# Side-chain swaps in a nanobody against ribosomal protein uL18

The target is the bacterial large ribosomal subunit protein uL18.

Target sequence: MAQKRKIRHKRVRAKISGTTQKPRLSVYRSNKHLFLQLIDDEKNKTLLSVSDREFKSKKKNLKKSDAAYEAGKLLAKKAKEKNIKKAVFDRGGYQYHGRVRRVAEGAREGGLEF

Starting nanobody, numbered sequentially rather than by an antibody scheme: EVQLVESGGGLVQPGGSLTLSCAASGSTSSIYVYAWYRQAPGKKRELVAGIDSDGGTNYMDSVKGRFTISRDNAKNSVYLQMNSLRAEDTAVYYCAAFARIEPYLYDIYWGQGTLVTVSS

Modelled complex:
Amino acid sequence: MAQKRKIRHKRVRAKISGTTQKPRLSVYRSNKHLFLQLIDDEKNKTLLSVSDREFKSKKKNLKKSDAAYEAGKLLAKKAKEKNIKKAVFDRGGYQYHGRVRRVAEGAREGGLEF
Amino acid sequence: EVQLVESGGGLVQPGGSLTLSCAASGSTSSIYVYAWYRQAPGKKRELVAGIDSDGGTNYMDSVKGRFTISRDNAKNSVYLQMNSLRAEDTAVYYCAAFARIEPYLYDIYWGQGTLVTVSS
């Protein structure tokens, strides 16, 4: 019995949109640094943003993936101070890379749910 | 506090060019990144291009080779040169500045936006 090939269904992507209570975690990546934002898309407002910039300057041998983890963890700690417990993680328009995963791991370790 | 004022938007035909400008004022010495974002009707605001204080750039894939971001630190200004414009580039374009508040903590300031319409 020949197995039918699955027809790739067009996946209806859920619109990634943030609110004050469940903001969108967005990652900006330059050549050298990461900037993380929690965005309220209903108000078009960034509620919180952190960077890994100072981690690298303070720890000369810190790997990019470890700096990403620490930035994610710091973001989550600052979010907790603002009573933000949940987020929608926005993977961005590019390939999912290890640093993006490390941000997510750090953010979860710091207490942010997504 | 940082204020951002965009200019240069308008109506242009497909294949045409526009240059967007953004002038920053206020506490501009704390700005590490300038970026351009855009928002088309019914879509979320998305990054188009960014430039940091070291000259590092970042572009969304669909604009690479067509758009160029640059900054003039003496004038506290950032520019987006848009070439080979397409209908899908139609959006309100926002200037953003990532400014350091304290170690590790940044604020993001936004302009009010400038409309770019690409239509025959």
């Amino acid at each position: 019995m020949a197995q039918k090939r699955k027809i790739r269904h067009k996946r209806v992507r859920a619109k990634i949109s943030g609110t004050t209570q469940k903001p969108r975690l967005s990652v900006y990546r330059s050549n050298k640094h990461l900037f993380l934002q929690l965005i309220d898309d209903e108000k078009n407002k960034t509620l919180l943003s952190v960077s890994d910039r100072e981690f690298k300057s303070k720890k000369k041998n810190l790997k990019k993936s470890d700096a990403a983890y620490e930035a994610g963890k710091l973001l989550a700690k600052k979010a907790k101070e603002k009573n933000i417990k949940k987020a929608v993680f926005d993977r961005g328009g590019y390939q999912y890379h290890g640093r993006v995963r490390r941000v997510a791991e750090g953010a979860r370790e710091g207490g942010l749910e997504f | 506090e940082v204020q951002l004022v965009e200019s240069g938007g308008g109506l242009v035909q497909p294949g045409g060019s526009l240059t967007l400008s953004c002038a920053a004022s206020g506490s501009t010495s704390s700005i590490y990144v300038y970026a351009w974002y855009r928002q088309a009707p019914g879509k979320k605001r998305e990054l188009v291009a960014g430039i940091d204080s070291d000259g590092g750039t970042n572009y969304m894939d669909s604009v690479k080779g067509r758009f160029t971001i640059s900054r003039d630190n003496a004038k506290n200004s950032v520019y987006l040169q848009m070439n080979s414009l397409r209908a899908e580039d139609t959006a309100v374009y926002y200037c953003a500045a990532f400014a350091r508040i304290e170690p590790y903590l940044y604020d993001i300031y936004w302009g009010q936006g400038t409309l770019v319409t690409v239509s025959s």

Every structure and binding outcome here comes from computation, not from experiment.

## Mutant 1

We swap Y to F at position 106, in the binder's CDR3. The tyrosine rests against target F35 and S51 and hydrogen-bonds to R53, E54 and the S49 backbone. With this swap, what we see is tighter predicted binding.

F106 gives up the bonds to target R53 and E54 but adds packing against Q37, S49 and V50. Without its hydroxyl, the ring may settle better onto these strands. This mutant becomes the template, the design on which further swaps are made.

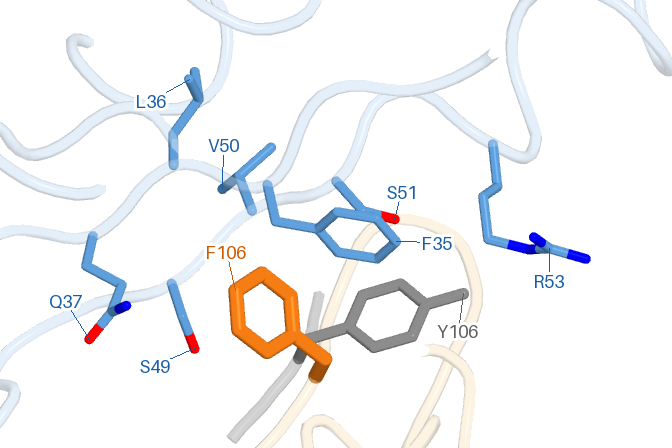
Y to F at position 106, with the old side chain gray, the new one orange, and target residues including F35, Q37, S49 and S51 blue. The close-ups each come from a single predicted structure, whose polar contacts are dashed; the text goes by what most predictions agree on, which may be fewer bonds.

## Mutant 2

We swap Y to M at position 34, a CDR1 residue with no lasting target contact. Predicted affinity, with the template as reference, is maintained.

Methionine does not engage the target either, which probably explains the tolerance, although binder D54 loses its salt bridge to target K32. The template is unchanged.

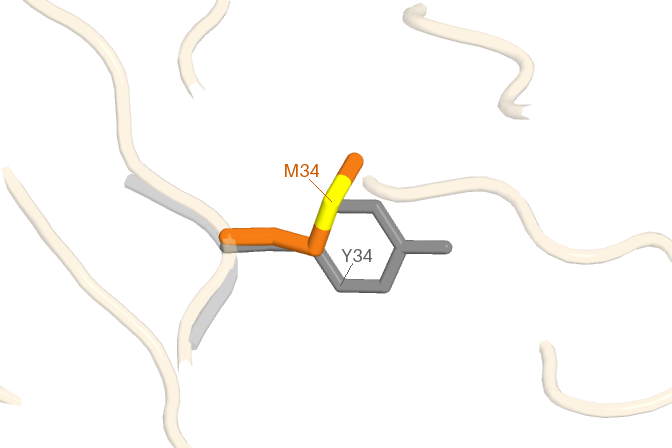
Y to M at position 34, with no target residue near enough to draw.

## Mutant 3

We swap F to M at position 98 and I to S at position 108, both in CDR3. F98 lies against target Y28 and F35, and I108 against target Q37 and T46. As I read the prediction, the pair is a loss for binding.

M98 keeps the same partners, while S108 touches target T46 and hydrogen-bonds to Q37. A flexible chain and a small polar group may cover these surfaces less well, but their effects cannot be separated. Neither is kept.

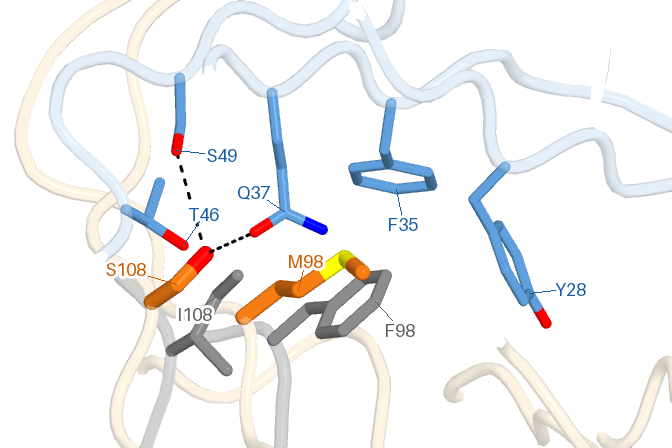
F to M at position 98 and I to S at position 108, beside target Y28, F35, Q37 and T46.

## Mutant 4

We swap V to L at position 33, in CDR1, and Y to W at position 104, in CDR3. V33 touches target Y28 and F35. Y104 bonds through its backbone to target S51 and E54 and leans on the helical residues E54, F55, K58 and L74. The result: predicted binding deteriorates sharply versus the template.

The binder can no longer be placed reliably, so there are no new contacts to read. Both replacements are larger, and either could crowd its site. The template stands.

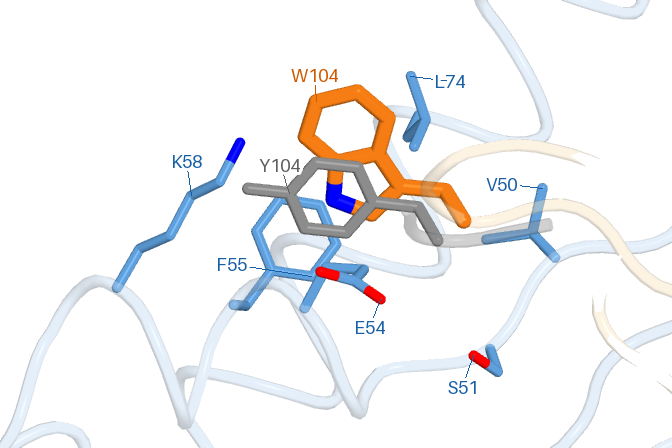
Y to W at position 104, among target E54, F55, K58 and L74.

## Mutant 5

We swap R to F at position 100 and L to F at position 105, both in CDR3. In the template, R100 has no stable partner and L105 touches target K78. From what the model says, the pair likely enhances binding.

F100 lies against target H33, F35, S51 and R53, and F105 reaches target V50 and L74 as well as K78. Both rings plausibly bury more nonpolar surface, though neither can take the credit alone. Both enter the template.

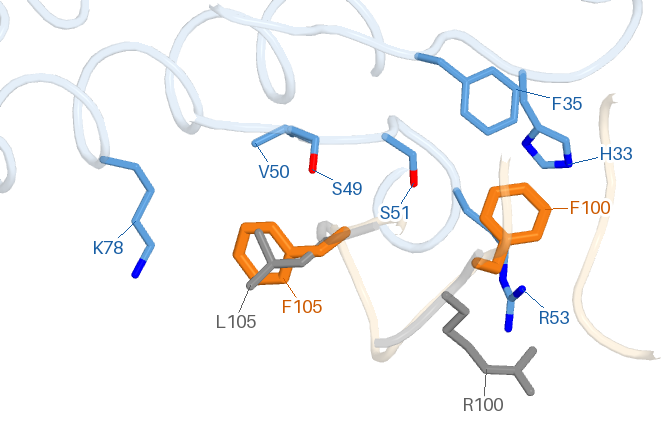
R to F at position 100 and L to F at position 105, with target H33, F35, V50, R53 and K78.

## Mutant 6

We swap F back to Y at position 106, where the ring covers target F35, L36, Q37 and S49 through S51. If we restore the hydroxyl, we see steady predicted binding.

Y106 keeps most of that packing, letting go of target Q37 and bonding to the L36 backbone. It sits differently from the starting tyrosine, so phenylalanine's earlier advantage seems to depend on the surrounding loop. The template keeps F106.

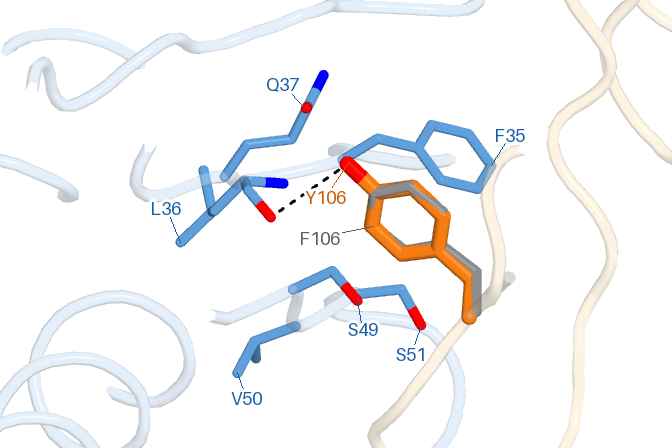
F to Y at position 106, against target F35, L36, Q37 and S49 through S51.

## Mutant 7

We swap Y to F at position 104 and I to L at position 108. Y104 contacts target E54, F55 and L74 and pairs with the S51 backbone, while I108 meets target Q37 and T46. Predicted affinity decreases greatly relative to the template.

F104 retains the tyrosine's contacts, but L108 only grazes its partners, and binder D52 loses a bond to the target N31 backbone. Isoleucine's branching or the tyrosine hydroxyl may matter, yet the contacts hardly explain so large a drop. Both swaps are set aside.

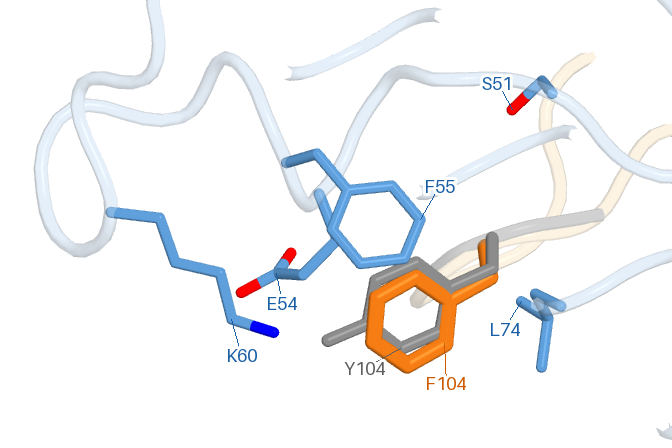
Y to F at position 104, near target S51, E54, F55 and L74.

## Mutant 8

We swap Y to F at position 32, in CDR1, and F to Y at position 106. Y32 rests on target H33 and F35, and F106 on the target strands around F35 and V50. The way I see it, this is a predicted loss for binding.

F32 leaves those partners and merely brushes target R53. Y106 sits as it did in mutant 6, where it was neutral, which points to position 32. Its hydroxyl may help orient the ring. The template stays.

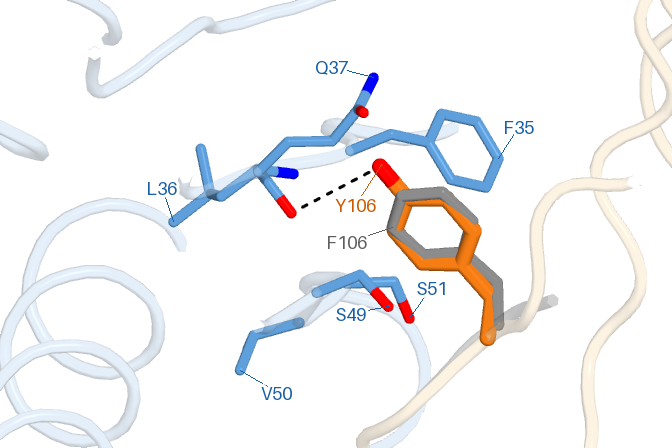
F to Y at position 106, with target F35 through Q37 and S49 through S51.

## Mutant 9

We swap V to W at position 33 and F to V at position 106. V33 sits against target Y28 and F35, and F106 spans the target strands carrying F35 and V50. The outcome: modelled binding deteriorates severely versus the template.

No dependable bound arrangement emerges. Tryptophan may be too bulky for one site, or valine too short for the other. Neither goes forward.

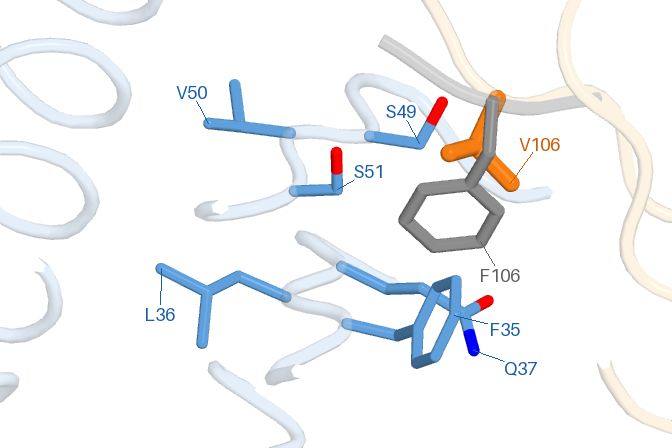
F to V at position 106, laid onto the template's pose beside target F35, Q37, V50 and S51.

## Mutant 10

We swap F to R at position 100 and F to Y at position 106. F100 covers target H33, F35, S51 and R53, sharing F35 and S51 with binder F106. The model suggests that the pair likely diminishes binding.

R100 trades that packing for a salt bridge to target E54, and Y106 touches only target F35, S49 and S51. An exposed charge pair probably repays little of the lost burial. Since Y106 was neutral alongside F100, arginine is the likelier cause, alone or together with the tyrosine. We keep both phenylalanines.

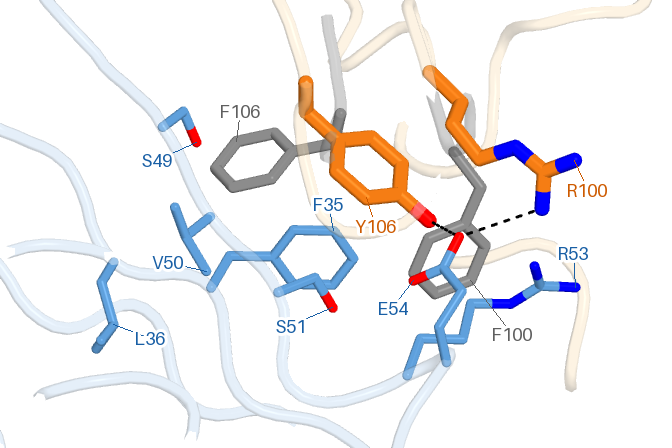
F to R at position 100 and F to Y at position 106, with target F35, S51, R53 and E54.

## Mutant 11

We swap E to G at position 102, a CDR3 residue with no persistent target contact. If we introduce glycine, what we see is tighter computed binding.

The G102 backbone hydrogen-bonds to target R53. Glycine may let the loop turn more easily, and it removes a negative charge from a loop that passes target E54. It joins the template.

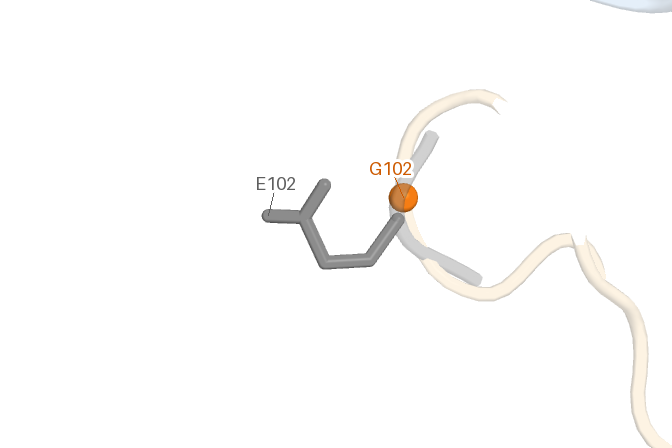
E to G at position 102, with no target residue within drawing range.

## Mutant 12

We swap D to T at position 54, in CDR2, and I to R at position 101, in CDR3. D54 touches target K32 and forms a salt bridge with it, while I101 has no regular partner. Against the template, expected affinity increases.

T54 stays against target K32 and hydrogen-bonds to N31. R101 finds no lasting contact, and binder G102 loses its bond to target R53. A neutral hydroxyl may suit this target loop, but this mutant alone cannot divide the credit. Both swaps enter the template.

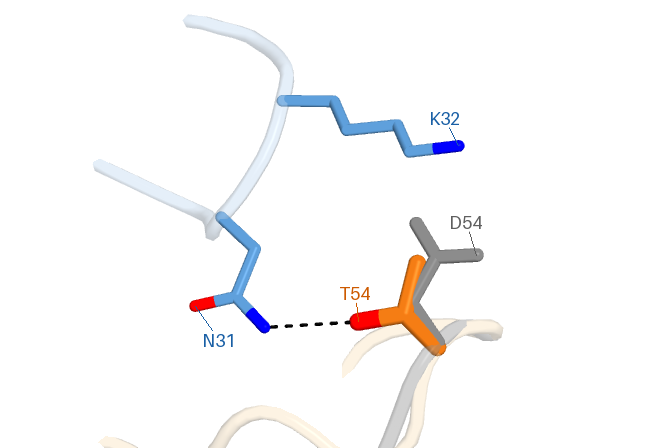
D to T at position 54, next to target N31 and K32.

## Mutant 13

We swap P to T at position 103 and F to Q at position 106. P103, in CDR3, rests on target E54 and pairs with its backbone, while F106 covers the target strands around F35 and V50. I read the prediction as a heavy loss for binding.

The binder's placement becomes uncertain. Glutamine is a polar substitute for a well-packed ring, and losing proline may loosen the loop, so either could contribute. The template is unchanged.

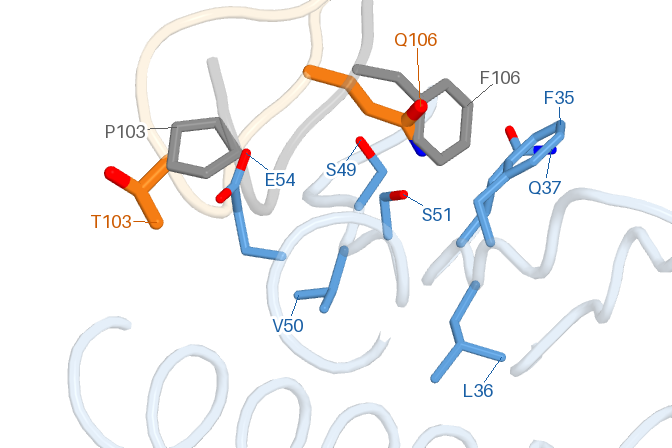
P to T at position 103 and F to Q at position 106, with target F35, V50, S51 and E54.

## Mutant 14

We swap D to H at position 52, in CDR2, and Y to K at position 104. D52 touches target S30 and bonds to the N31 backbone. Y104 lies on target E54, F55 and L74 and bonds to S51 and K58. The verdict: predicted binding falls far below the template's.

No trustworthy complex is predicted. Lysine could be repelled by target K58, and histidine may not fit beside target S30. Neither is kept.

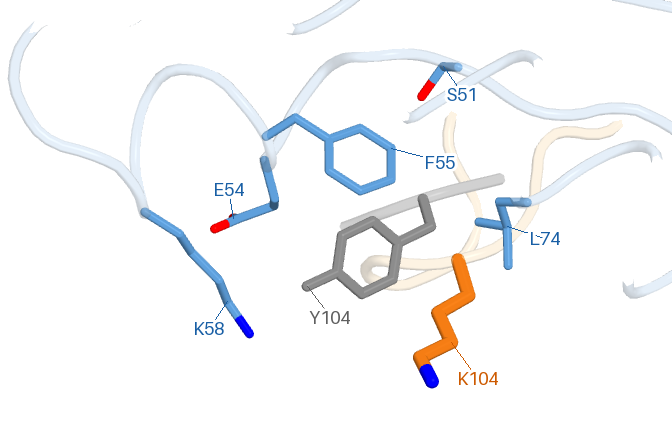
Y to K at position 104, laid onto the template's pose among target E54, F55, K58 and L74.

## Mutant 15

We swap T to D at position 54 and P to L at position 103. T54 engages target N31 and K32, and P103 engages target E54. According to the model, the pair likely diminishes binding.

D54 regains the salt bridge to target K32 but lacks the bond to N31, while L103 keeps proline's contacts. The visible change is thus at position 54, although leucine could also alter the loop. The template stands.

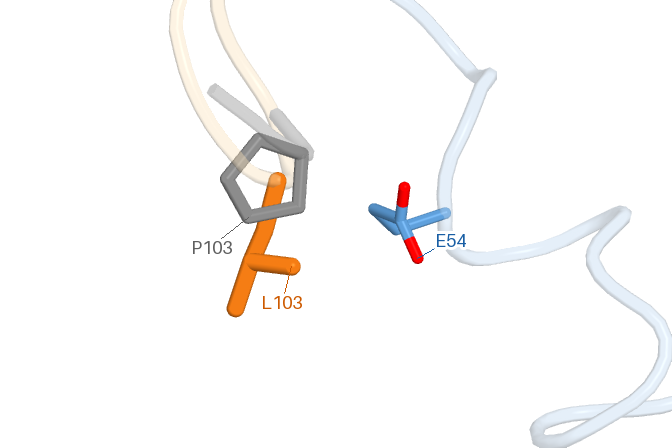
P to L at position 103, beside target E54.

## Mutant 16

We swap only P to L at position 103, where proline touches target E54 and bonds to its backbone. With leucine in place, we see steady predicted binding.

L103 preserves both interactions, so proline appears dispensable, though the template retains it. This suggests that aspartate at position 54 caused the loss in mutant 15, and that threonine helped in mutant 12.

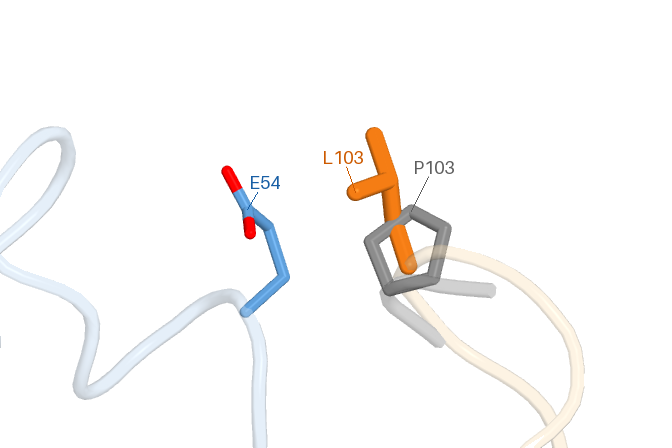
P to L at position 103, with target E54 drawn.

## What the target wants from a binder

The best design overall is mutant 12, predicted to bind far better than the start, with a confidently modelled interface. It carries T54, F100, R101, G102, F105 and F106.

Final sequence: EVQLVESGGGLVQPGGSLTLSCAASGSTSSIYVYAWYRQAPGKKRELVAGIDSTGGTNYMDSVKGRFTISRDNAKNSVYLQMNSLRAEDTAVYYCAAFAFRGPYFFDIYWGQGTLVTVSS

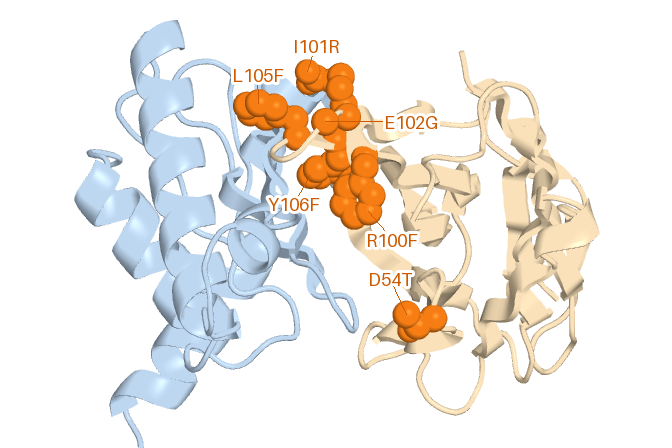
The whole final complex, with the target pale blue, the binder pale orange, and side chains that differ from the start as orange spheres.

The predictions favor an aromatic CDR3. Binder F98, F100 and F106 surround target F35 on the strands, while binder Y104 and F105 reach the target helices around L74. Tyrosine also serves at position 106 once F100 and F105 are present. Backbone bonds to target S49, S51 and E54 hold this loop, which does well with glycine at 102 and either proline or leucine at 103.

Around that core, the predictions favor binder Y32, compact V33, D52 and I108, and threonine over aspartate at 54. They argue against enlarging positions 33 and 104, replacing the packed rings with small or polar residues, and trading close packing or a hydrogen bond for a salt bridge. Most of these cautions rest on paired swaps, so they apply more firmly to the combinations than to any single residue.